# Minibinder substitutions against a Bacillales DUF4304 protein

A tyrosine, with its broad ring and polar tip, projected from a helix at the modelled binding site of the target, a DUF4304 domain-containing protein from Bacillales. Facing it was a four-helix minibinder of 93 residues. Nothing was measured in the lab: structures and outcomes alike were computed.

Target sequence: MIGSPEINKVIRKILTPTLKENGFNKVNTRHNWASIDHCIWVVDITAVGKYFSEVTGWSPMSIHVELGIYYDFVPTENSDIKTGTKGELLPKAHQCQLPNELNCNIDQANYTRHFDNPAEVDRKDIWWIETNGSNIEEVISDIKHSFLISGLDWFRKYTDLETAFNEIEKEHNSFNKFYNAKYFAKHLNDNAKFNEYSQLLEREQKRIDSFFN

Starting binder: GGADLKSVRNYVEKQAKKIKDPKEREAVEDMVEQALHEMRVDMKQKSIPLLEQTIKNREKYLKKHPDLYPFAKLALKVRIKNLKEQIKELKAE

Modelled complex:
């Protein structure tokens, strides 16, 4: 049975050099950061794990690749964001204001056709990893390909702050949307929207407090 | 309306930190992290059949694990409700 060390070796061999070439100057195999203007670009390589495997039937070492853009002018309410030795923020993708993911570009049907649900057979948000490790290099090579053909364009597009703000404003109304939109409006000097989102955020906070109490 | 992922994460993480036994707290925190990861996978899902399967899987998990902490049961029930709303919105498009 293959384990995380074997997968990590292949990540460091095939994917990590490409990340470094594209500005990810802080790399730690599964968690990778690039600092660009007001942004921290985040690439996280996450095993789906035992819980997902138990409920779905995917191999527990199967890979989901999360992307995130963290904007330095949005204050964190959560003190759990890691910092490096120089005080730099090292957020996980899920702690970022704009999340995304990479998609599989290879045909996985040989590994997934056992699923009864055709949507599981055909899903592209997870790469299947064989327990014997036979497909690790193919999977990591496709992750690298997906990063190059789509991930980079997504990172570059949403480094533009007006483009990012417009995207946030299109999200479904939520505490997270109002919080992020408030601080984008503040940074972009849009006082009307700052006041609007501040009011929406206060109302949503009260609703959430009532729901959980 | 339910609560968004950030609100659910904050609630669950706060409750898990209250567990006094370090071994039990670590095991629960690991389970919480994996469950939150599953929720993030679901957020971007537009496939109604996958979302329906996810609801079934979570309902089965609740039945299989009746000894979950009350906060964990609540979080899963909230997520099931949110998945149903997500399906409803997709069907209306």
């Amino acid at each position: 049975m293959i384990g995380s060390p074997e997968i990590n070796k292949v990540i460091r061999k095939i994917l990590t050099p490409t990340l470094k070439e594209n500005g990810f100057n802080k790399v730690n195999t599964r968690h990778n950061w690039a600092s660009i203007d007001h942004c921290i670009w985040v690439v996280d390589i996450t095993a789906v794990g035992k819980y997902f495997s138990e409920v779905t039937g995917w191999s527990p070492m199967s890979i989901h690749v999360e992307l995130g853009i963290y904007y330095d002018f949005v204050p964190t309410e959560n003190s759990d964001i890691k910092t490096g030795t120089k005080g730099e923020l090292l957020p996980k993708a899920h702690q970022c204001q704009l999340p995304n993911e990479l998609n599989c570009n290879i045909d996985q049907a040989n590994y997934t056709r056992h699923f009864d649900n055709p949507a599981e057979v055909d899903r592209k948000d997870i790469w299947w990893i064989e327990t014997n490790g036979s497909n690790i290099e193919e999977v990591i090579s496709d992750i690298k390909h997906s990063f190059l053909i789509s991930g980079l364009d997504w990172f570059r597009k949403y480094t533009d702050l007006e483009t990012a703000f417009n995207e946030i404003e299109k999200e479904h109304n939520s505490f997270n949307k109002f919080y992020n939109a408030k601080y984008f409006a503040k940074h972009l000097n849009d006082n009307a929207k700052f006041n609007e989102y501040s009011q929406l955020l206060e109302r949503e906070q009260k609703r959430i407090d009532s729901f959980f109490n | 309306g339910g609560a968004d992922l950030k609100s659910v994460r904050n609630y669950v993480e706060k409750q898990a930190k209250k567990i006094k036994d370090p071994k039990e707290r670590e095991a629960v925190e690991d389970m919480v992290e994996q469950a939150l990861h599953e929720m993030r996978v679901d957020m971007k899902q537009k496939s109604i059949p996958l979302l329906e399967q996810t609801i079934k899987n979570r309902e089965k998990y609740l039945k299989k694990h009746p000894d979950l902490y009350p906060f964990a049961k609540l979080a899963l029930k909230v997520r099931i409700k949110n998945l149903k709303e997500q399906i409803k919105e997709l069907k209306a498009e």

That tyrosine, the target's Tyr51, initially met binder residues Gln34 and Glu38 on helix 2 and Tyr61 on helix 3. Each mutant was made from the baseline, the best design so far, and compared with it.

## K6L, A35W, R40K and Y61I

This mutant's predicted engagement with the target faded sharply. In the baseline, binder Lys6 and Arg40 formed salt bridges with target Glu77 and Glu66, respectively, while binder Tyr61 rested on target Tyr51 and Ala35 grazed it. The mutant could not be placed reliably, so its contacts were unknown and no single substitution could be blamed.

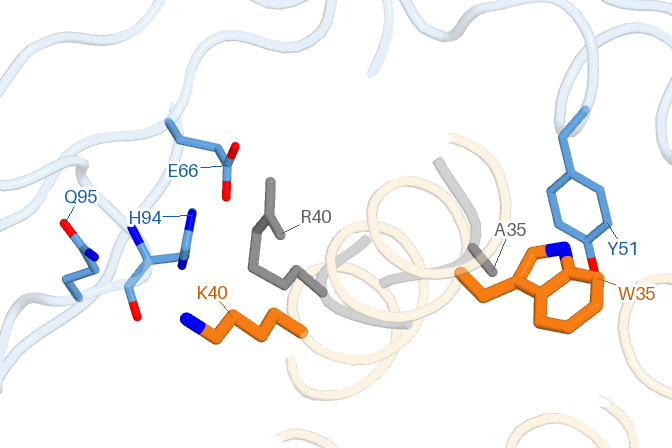
R40K and A35W laid onto the earlier pose, with old side chains gray, new ones orange, and target Tyr51, Glu66, His94 and Gln95 blue. These views use one predicted model apiece and draw its polar contacts as dashes; the text goes by what most predictions agree on, which may be fewer bonds.

## Q34E, H37F, M43P and N82R

Taken together, these substitutions appeared to favor binding in the model. On binder helix 2, Phe37 gave up histidine's hydrogen bond to target His64, kept its packing against Thr46, Val48 and His64, and added Phe52. A nonpolar ring plausibly suited that partly hydrophobic patch.

Binder Glu34, like the glutamine before it, bonded to the backbone of target Tyr51. The binder's loop residue Pro43 only brushed target Arg123, and its Arg82 on helix 4 made no lasting contact. Credit could not be divided, and all four entered the baseline.

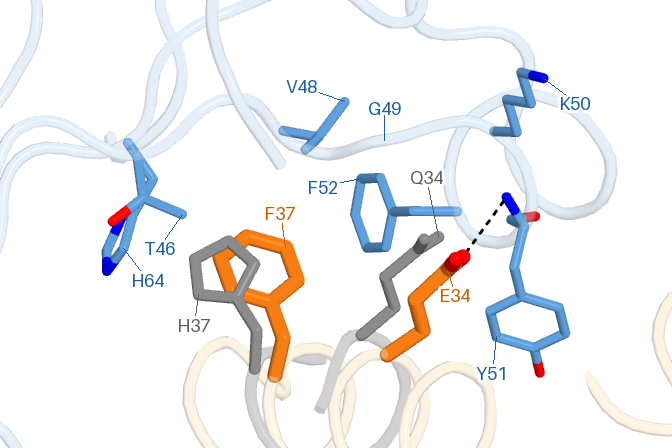
H37F and Q34E beside target Thr46, Val48, Tyr51, Phe52 and His64.

## S7R, E34H, F37H and R58H

Given these substitutions, the model expected diminished binding. Binder His37 hydrogen-bonded to target His64 and Glu66 but lacked phenylalanine's packing against Thr46, Val48 and Phe52. The binder's Arg7, His34 and His58 also found new hydrogen bonds, yet the pose moved and brought binder Glu33 near target Glu66. Lost nonpolar contact and repulsion between these acids may have outweighed the gains.

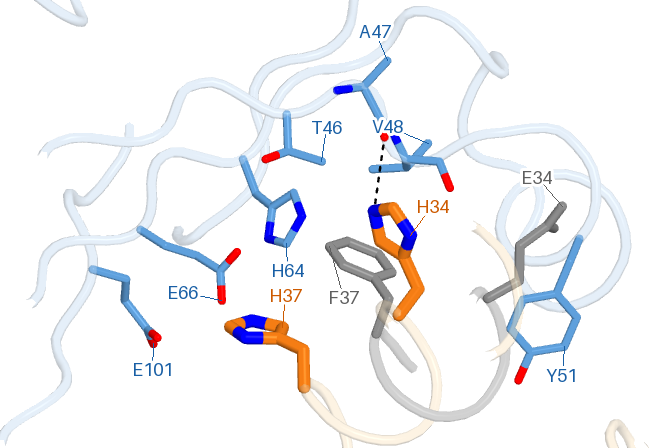
F37H and E34H with target Val48, Tyr51, His64 and Glu66.

## E93Q

The E93Q mutant's modelled engagement weakened. The substitution removed a negative charge from the binder's last residue, but neither glutamate nor glutamine held any steady contact with the target. The contacts did not explain the result.

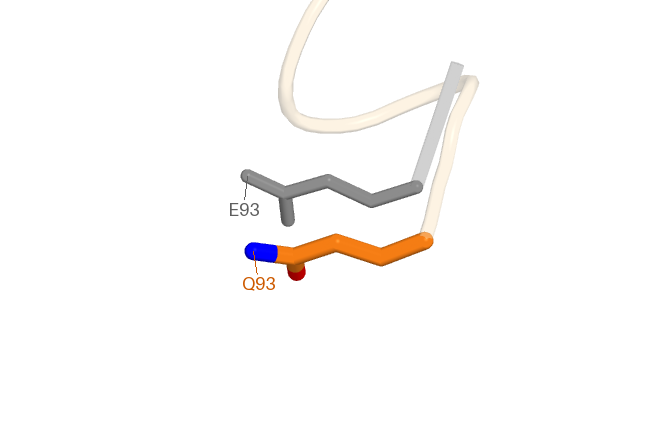
E93Q, with no target residue near enough to be drawn.

## R58I

On its own, R58I was predicted to disfavor binding strongly. Isoleucine on binder helix 3 lay against target Val55, as arginine had. The losses were on binder helix 2, where Phe37, Arg40 and Val41 parted from target Thr46, His94 and Phe52, respectively. Despite some new contacts elsewhere, the shorter, uncharged side chain may have supported the overall fit less well.

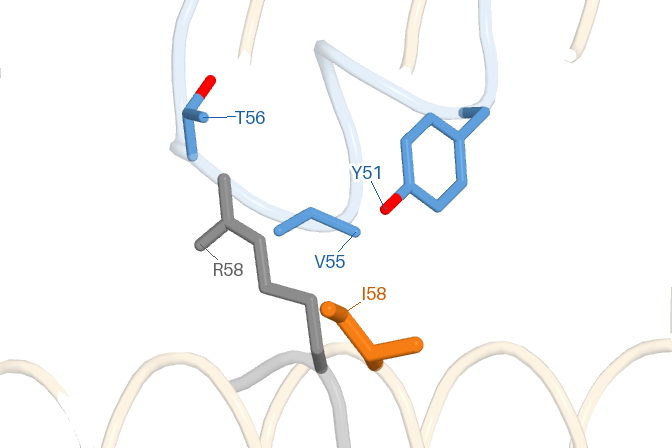
R58I near target Tyr51, Val55 and Thr56.

## R58H

With R58H, the expected binding was reduced. Binder residue 58 traded its packing against target Val55 for a hydrogen bond to Tyr51. The binder settled differently: its Glu38 lost its own bond to that tyrosine, and its Phe37 left target Thr46 and Val48. Both replacements of Arg58 thus altered helix 2 contacts, suggesting that arginine's length or charge helped seat the binder.

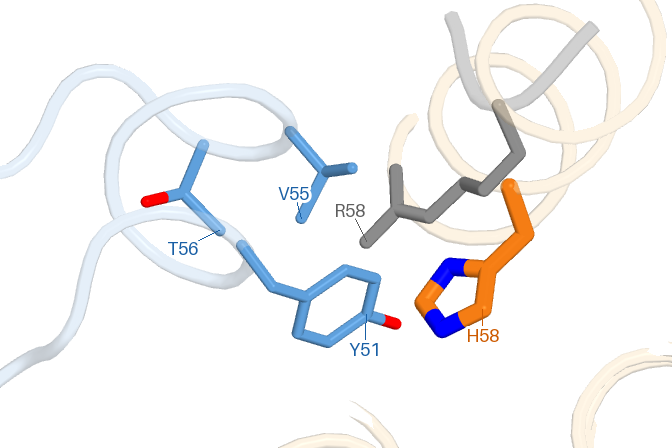
R58H near target Tyr51, Val55 and Thr56.

## S7R, E34H, H65N and L76I

This mutant's computed engagement fell steeply. In the baseline, binder Glu34 and Leu76 both touched target Tyr51, binder His65 hydrogen-bonded from a loop to target Glu54, and binder Ser7 lay against target Ile208. No dependable pose emerged afterward. Disturbing several contacts with the tyrosine's helix at once was a possible cause.

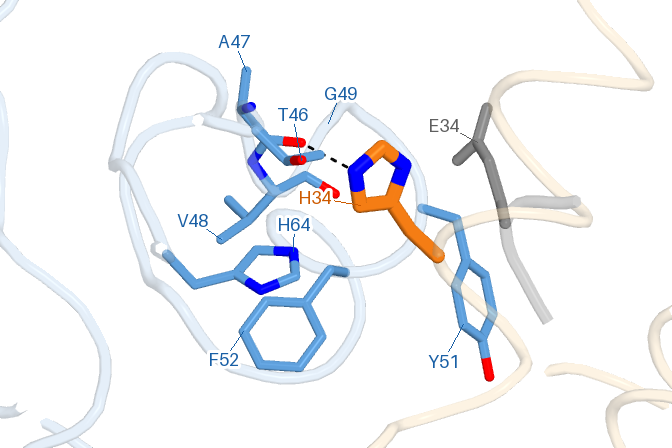
E34H with target Val48, Gly49, Tyr51, Phe52 and His64.

## A35V

Taken alone, A35V appeared to favor binding in the prediction. Alanine on binder helix 2 had made no persistent contact, whereas valine reached target Tyr51. Its extra methyl groups probably filled space beside the ring and buried more nonpolar surface. Although binder Asp4 lost a hydrogen bond to target Ser174, Val35 joined the baseline.

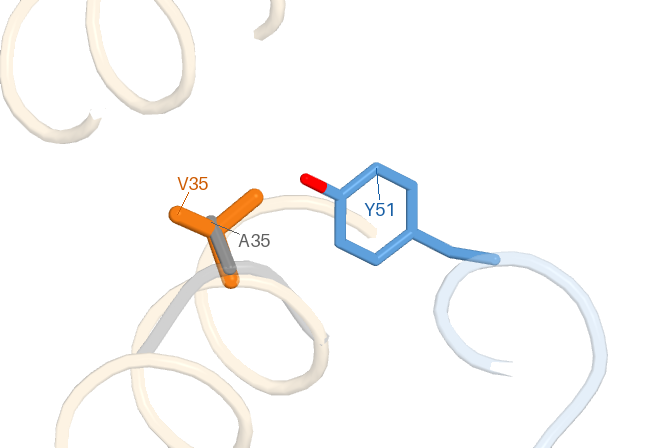
A35V beside target Tyr51.

## E38V

Given E38V, the model expected greatly diminished binding. Glutamate on binder helix 2 had hydrogen-bonded to target Tyr51 and lain against both Tyr51 and Phe52. Valine kept only the packing with Tyr51, and binder Met31, Glu34 and Val35 each lost an interaction with that residue. The glutamate's reach and polar tip may have held the tyrosine in register with the surrounding side chains.

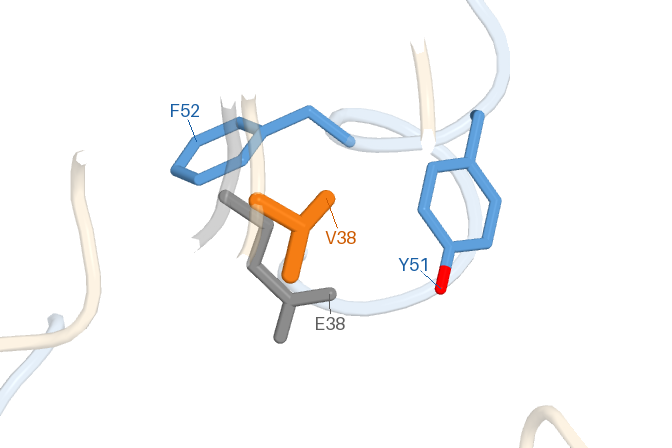
E38V with target Tyr51 and Phe52.

## L74F

The L74F mutant's predicted engagement intensified. Neither leucine nor phenylalanine at this position on binder helix 4 touched the target steadily, so the effect seemed indirect, perhaps through packing within the binder. Binder Ser7 gained contact with target Phe212, and binder Glu34 with target Val48 and Gly49, while the binder's Phe37 and Val41 lost some packing. Phe74 was carried into the baseline.

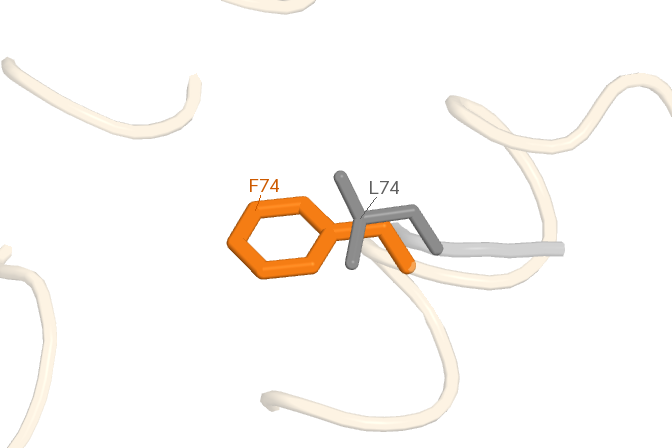
L74F, with no target residue close enough to appear.

## N10D

By itself, N10D appeared binding-neutral in the model. Asparagine and aspartate on binder helix 1 both merely skimmed target Asn78, so the added charge presumably had little to act on. The baseline kept Asn10.

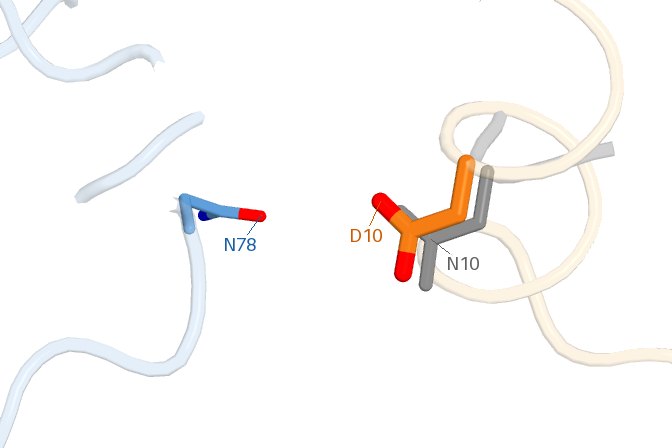
N10D near target Asn78.

## K6R, E34Q, E38H and L76H

With these substitutions, the expected binding was much poorer. Binder Arg6 formed a salt bridge with target Glu77, which lysine had only grazed, but the pose changed. Binder Gln34 lacked glutamate's hydrogen bonds to the target backbone at Lys50, Tyr51 and Phe52, and the binder's His38, His76 and Met31 were all out of contact with Tyr51. The new salt bridge apparently could not offset these losses, though no substitution was isolated.

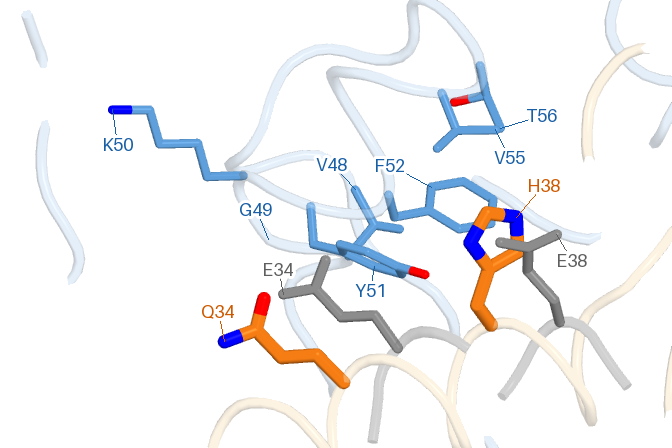
E34Q and E38H with target Lys50, Tyr51, Phe52 and Val55.

## V35A

The V35A mutant's modelled engagement dropped markedly. Returning binder position 35 to alanine reduced its packing against target Tyr51 to a glancing touch. This reversal supported the earlier inference that valine filled a useful space beside the ring.

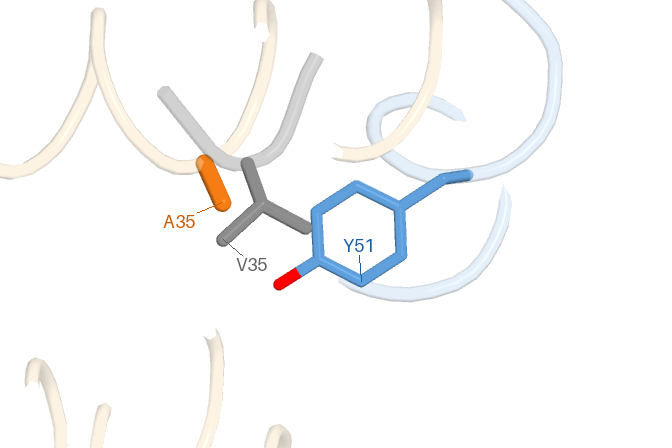
V35A beside target Tyr51.

## Y61R

Taken on its own, Y61R was predicted to disfavor binding heavily. The tyrosine on binder helix 3 had spanned target Tyr51, Glu54 and Val55, and with arginine the model found no trustworthy placement. A flexible, charged chain was probably a poor replacement for a ring covering this largely nonpolar surface.

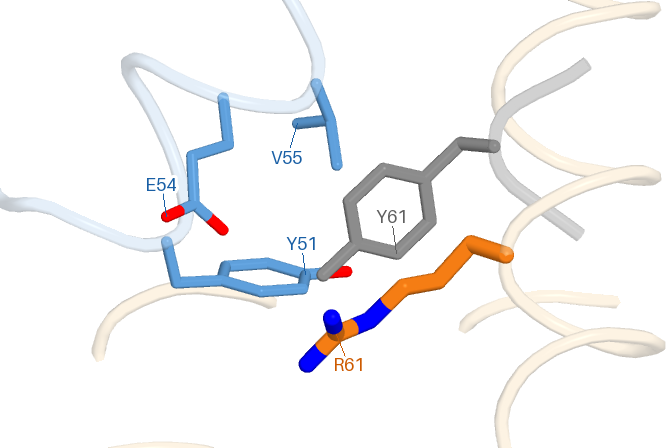
Y61R with target Tyr51, Glu54 and Val55.

## K6M

Given K6M, the model expected essentially unaltered binding. Lysine on binder helix 1 had only brushed target Glu77, Ser79, Phe175 and Asn176. Methionine settled against Phe175 and Asn176, but this extra packing seemed to count for little, and Lys6 stayed.

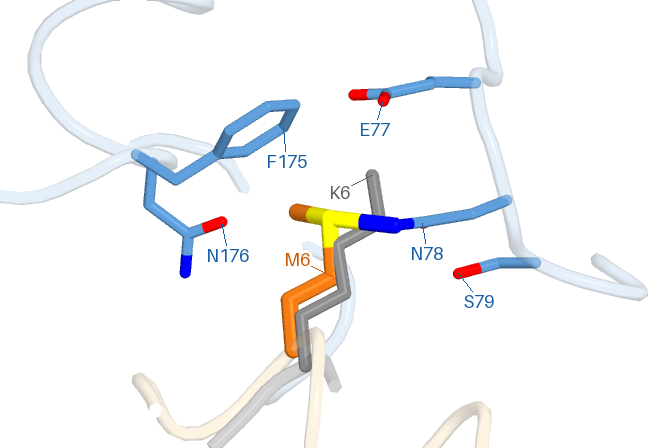
K6M near target Glu77, Ser79, Phe175 and Asn176.

## E38Y

The E38Y mutant's computed engagement declined sharply. Binder Tyr38 lay against target Phe52 and Val55, without glutamate's hydrogen bond or packing to Tyr51. The pose was displaced, and binder Glu34 lost its bond to the backbone of target Phe52. As with valine, the missing hydrogen bond to Tyr51 was a likely cause, here perhaps compounded by bulk.

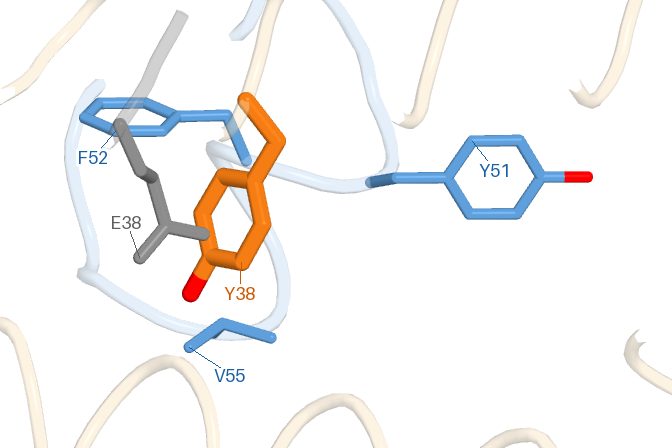
E38Y with target Tyr51, Phe52 and Val55.

## F37Y

In isolation, F37Y was predicted to leave binding about the same. The ring on binder helix 2 stayed against target His64, exchanged Phe52 for Glu66, and gained a hydrogen bond to Asp125. Meanwhile, binder Glu34 lost backbone bonds to target Lys50 and Tyr51 and bonded to Gly49 instead. Gains and losses may have cancelled, and the baseline retained Phe37.

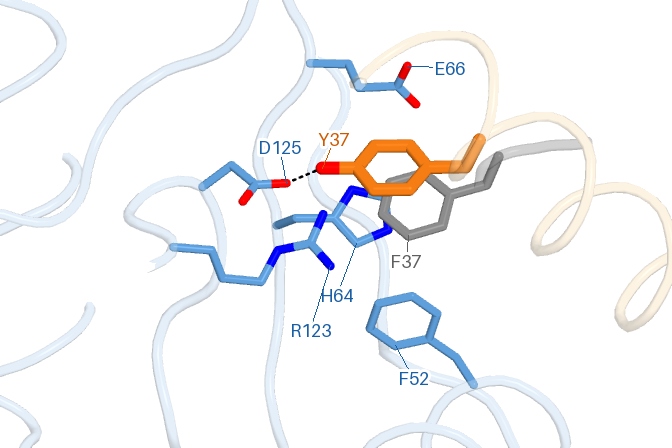
F37Y with target Phe52, His64, Glu66 and Asp125.

## Q53H

With Q53H, the model expected weaker binding. Glutamine on binder helix 3 had rested on Pro118 in a target loop. Histidine instead touched target Asp116 and Asn117, hydrogen-bonding to the former, and binder Leu50 also left the proline. Covering that nonpolar ring may have mattered more than the new polar contacts, which included a salt bridge from binder Lys44 to target Glu101.

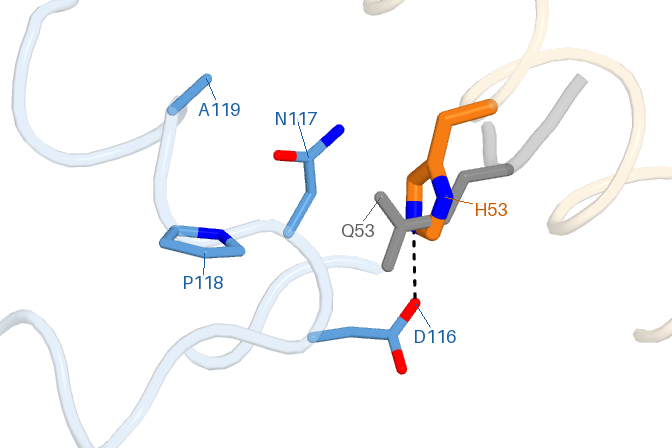
Q53H beside target Asp116, Asn117, Pro118 and Ala119.

## The final design

The best design was the baseline reached with L74F, carrying Q34E, A35V, H37F, M43P, L74F and N82R. Its predicted binding was far better than the starting design's, and its interface was modelled with confidence.

Final binder: GGADLKSVRNYVEKQAKKIKDPKEREAVEDMVEEVLFEMRVDPKQKSIPLLEQTIKNREKYLKKHPDLYPFAKFALKVRIKRLKEQIKELKAE

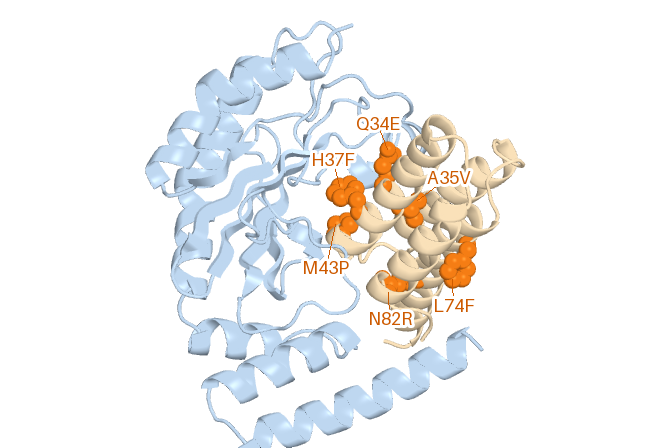
The whole final complex, with the target pale blue, the binder pale orange, and side chains that differ from the start as orange spheres.

## What the target wanted from a binder

The predictions favored surrounding target Tyr51. On the binder, this meant a glutamate at 38 to hydrogen-bond with it, a small branched hydrophobe such as valine at 35, and a tyrosine ring at 61. Binder Met31, Leu76 and Glu34 completed the cluster, though none was tested alone. The Glu34 carboxylate plausibly suited the backbone amides at the start of the target's helix.

Around that center, the favored binder had phenylalanine or tyrosine at 37 against target His64, arginine at 58 against target Val55, and glutamine at 53 over target Pro118. Phenylalanine at 74 and glutamate at 93 were preferred without steady target contact, while binder positions 6 and 10 tolerated the single substitutions tried.

The predictions argued against shrinking binder Val35, replacing its Glu38, Arg58 or Tyr61, and gaining hydrogen bonds or salt bridges at the cost of packing around the target's Tyr51, Val55 and Pro118.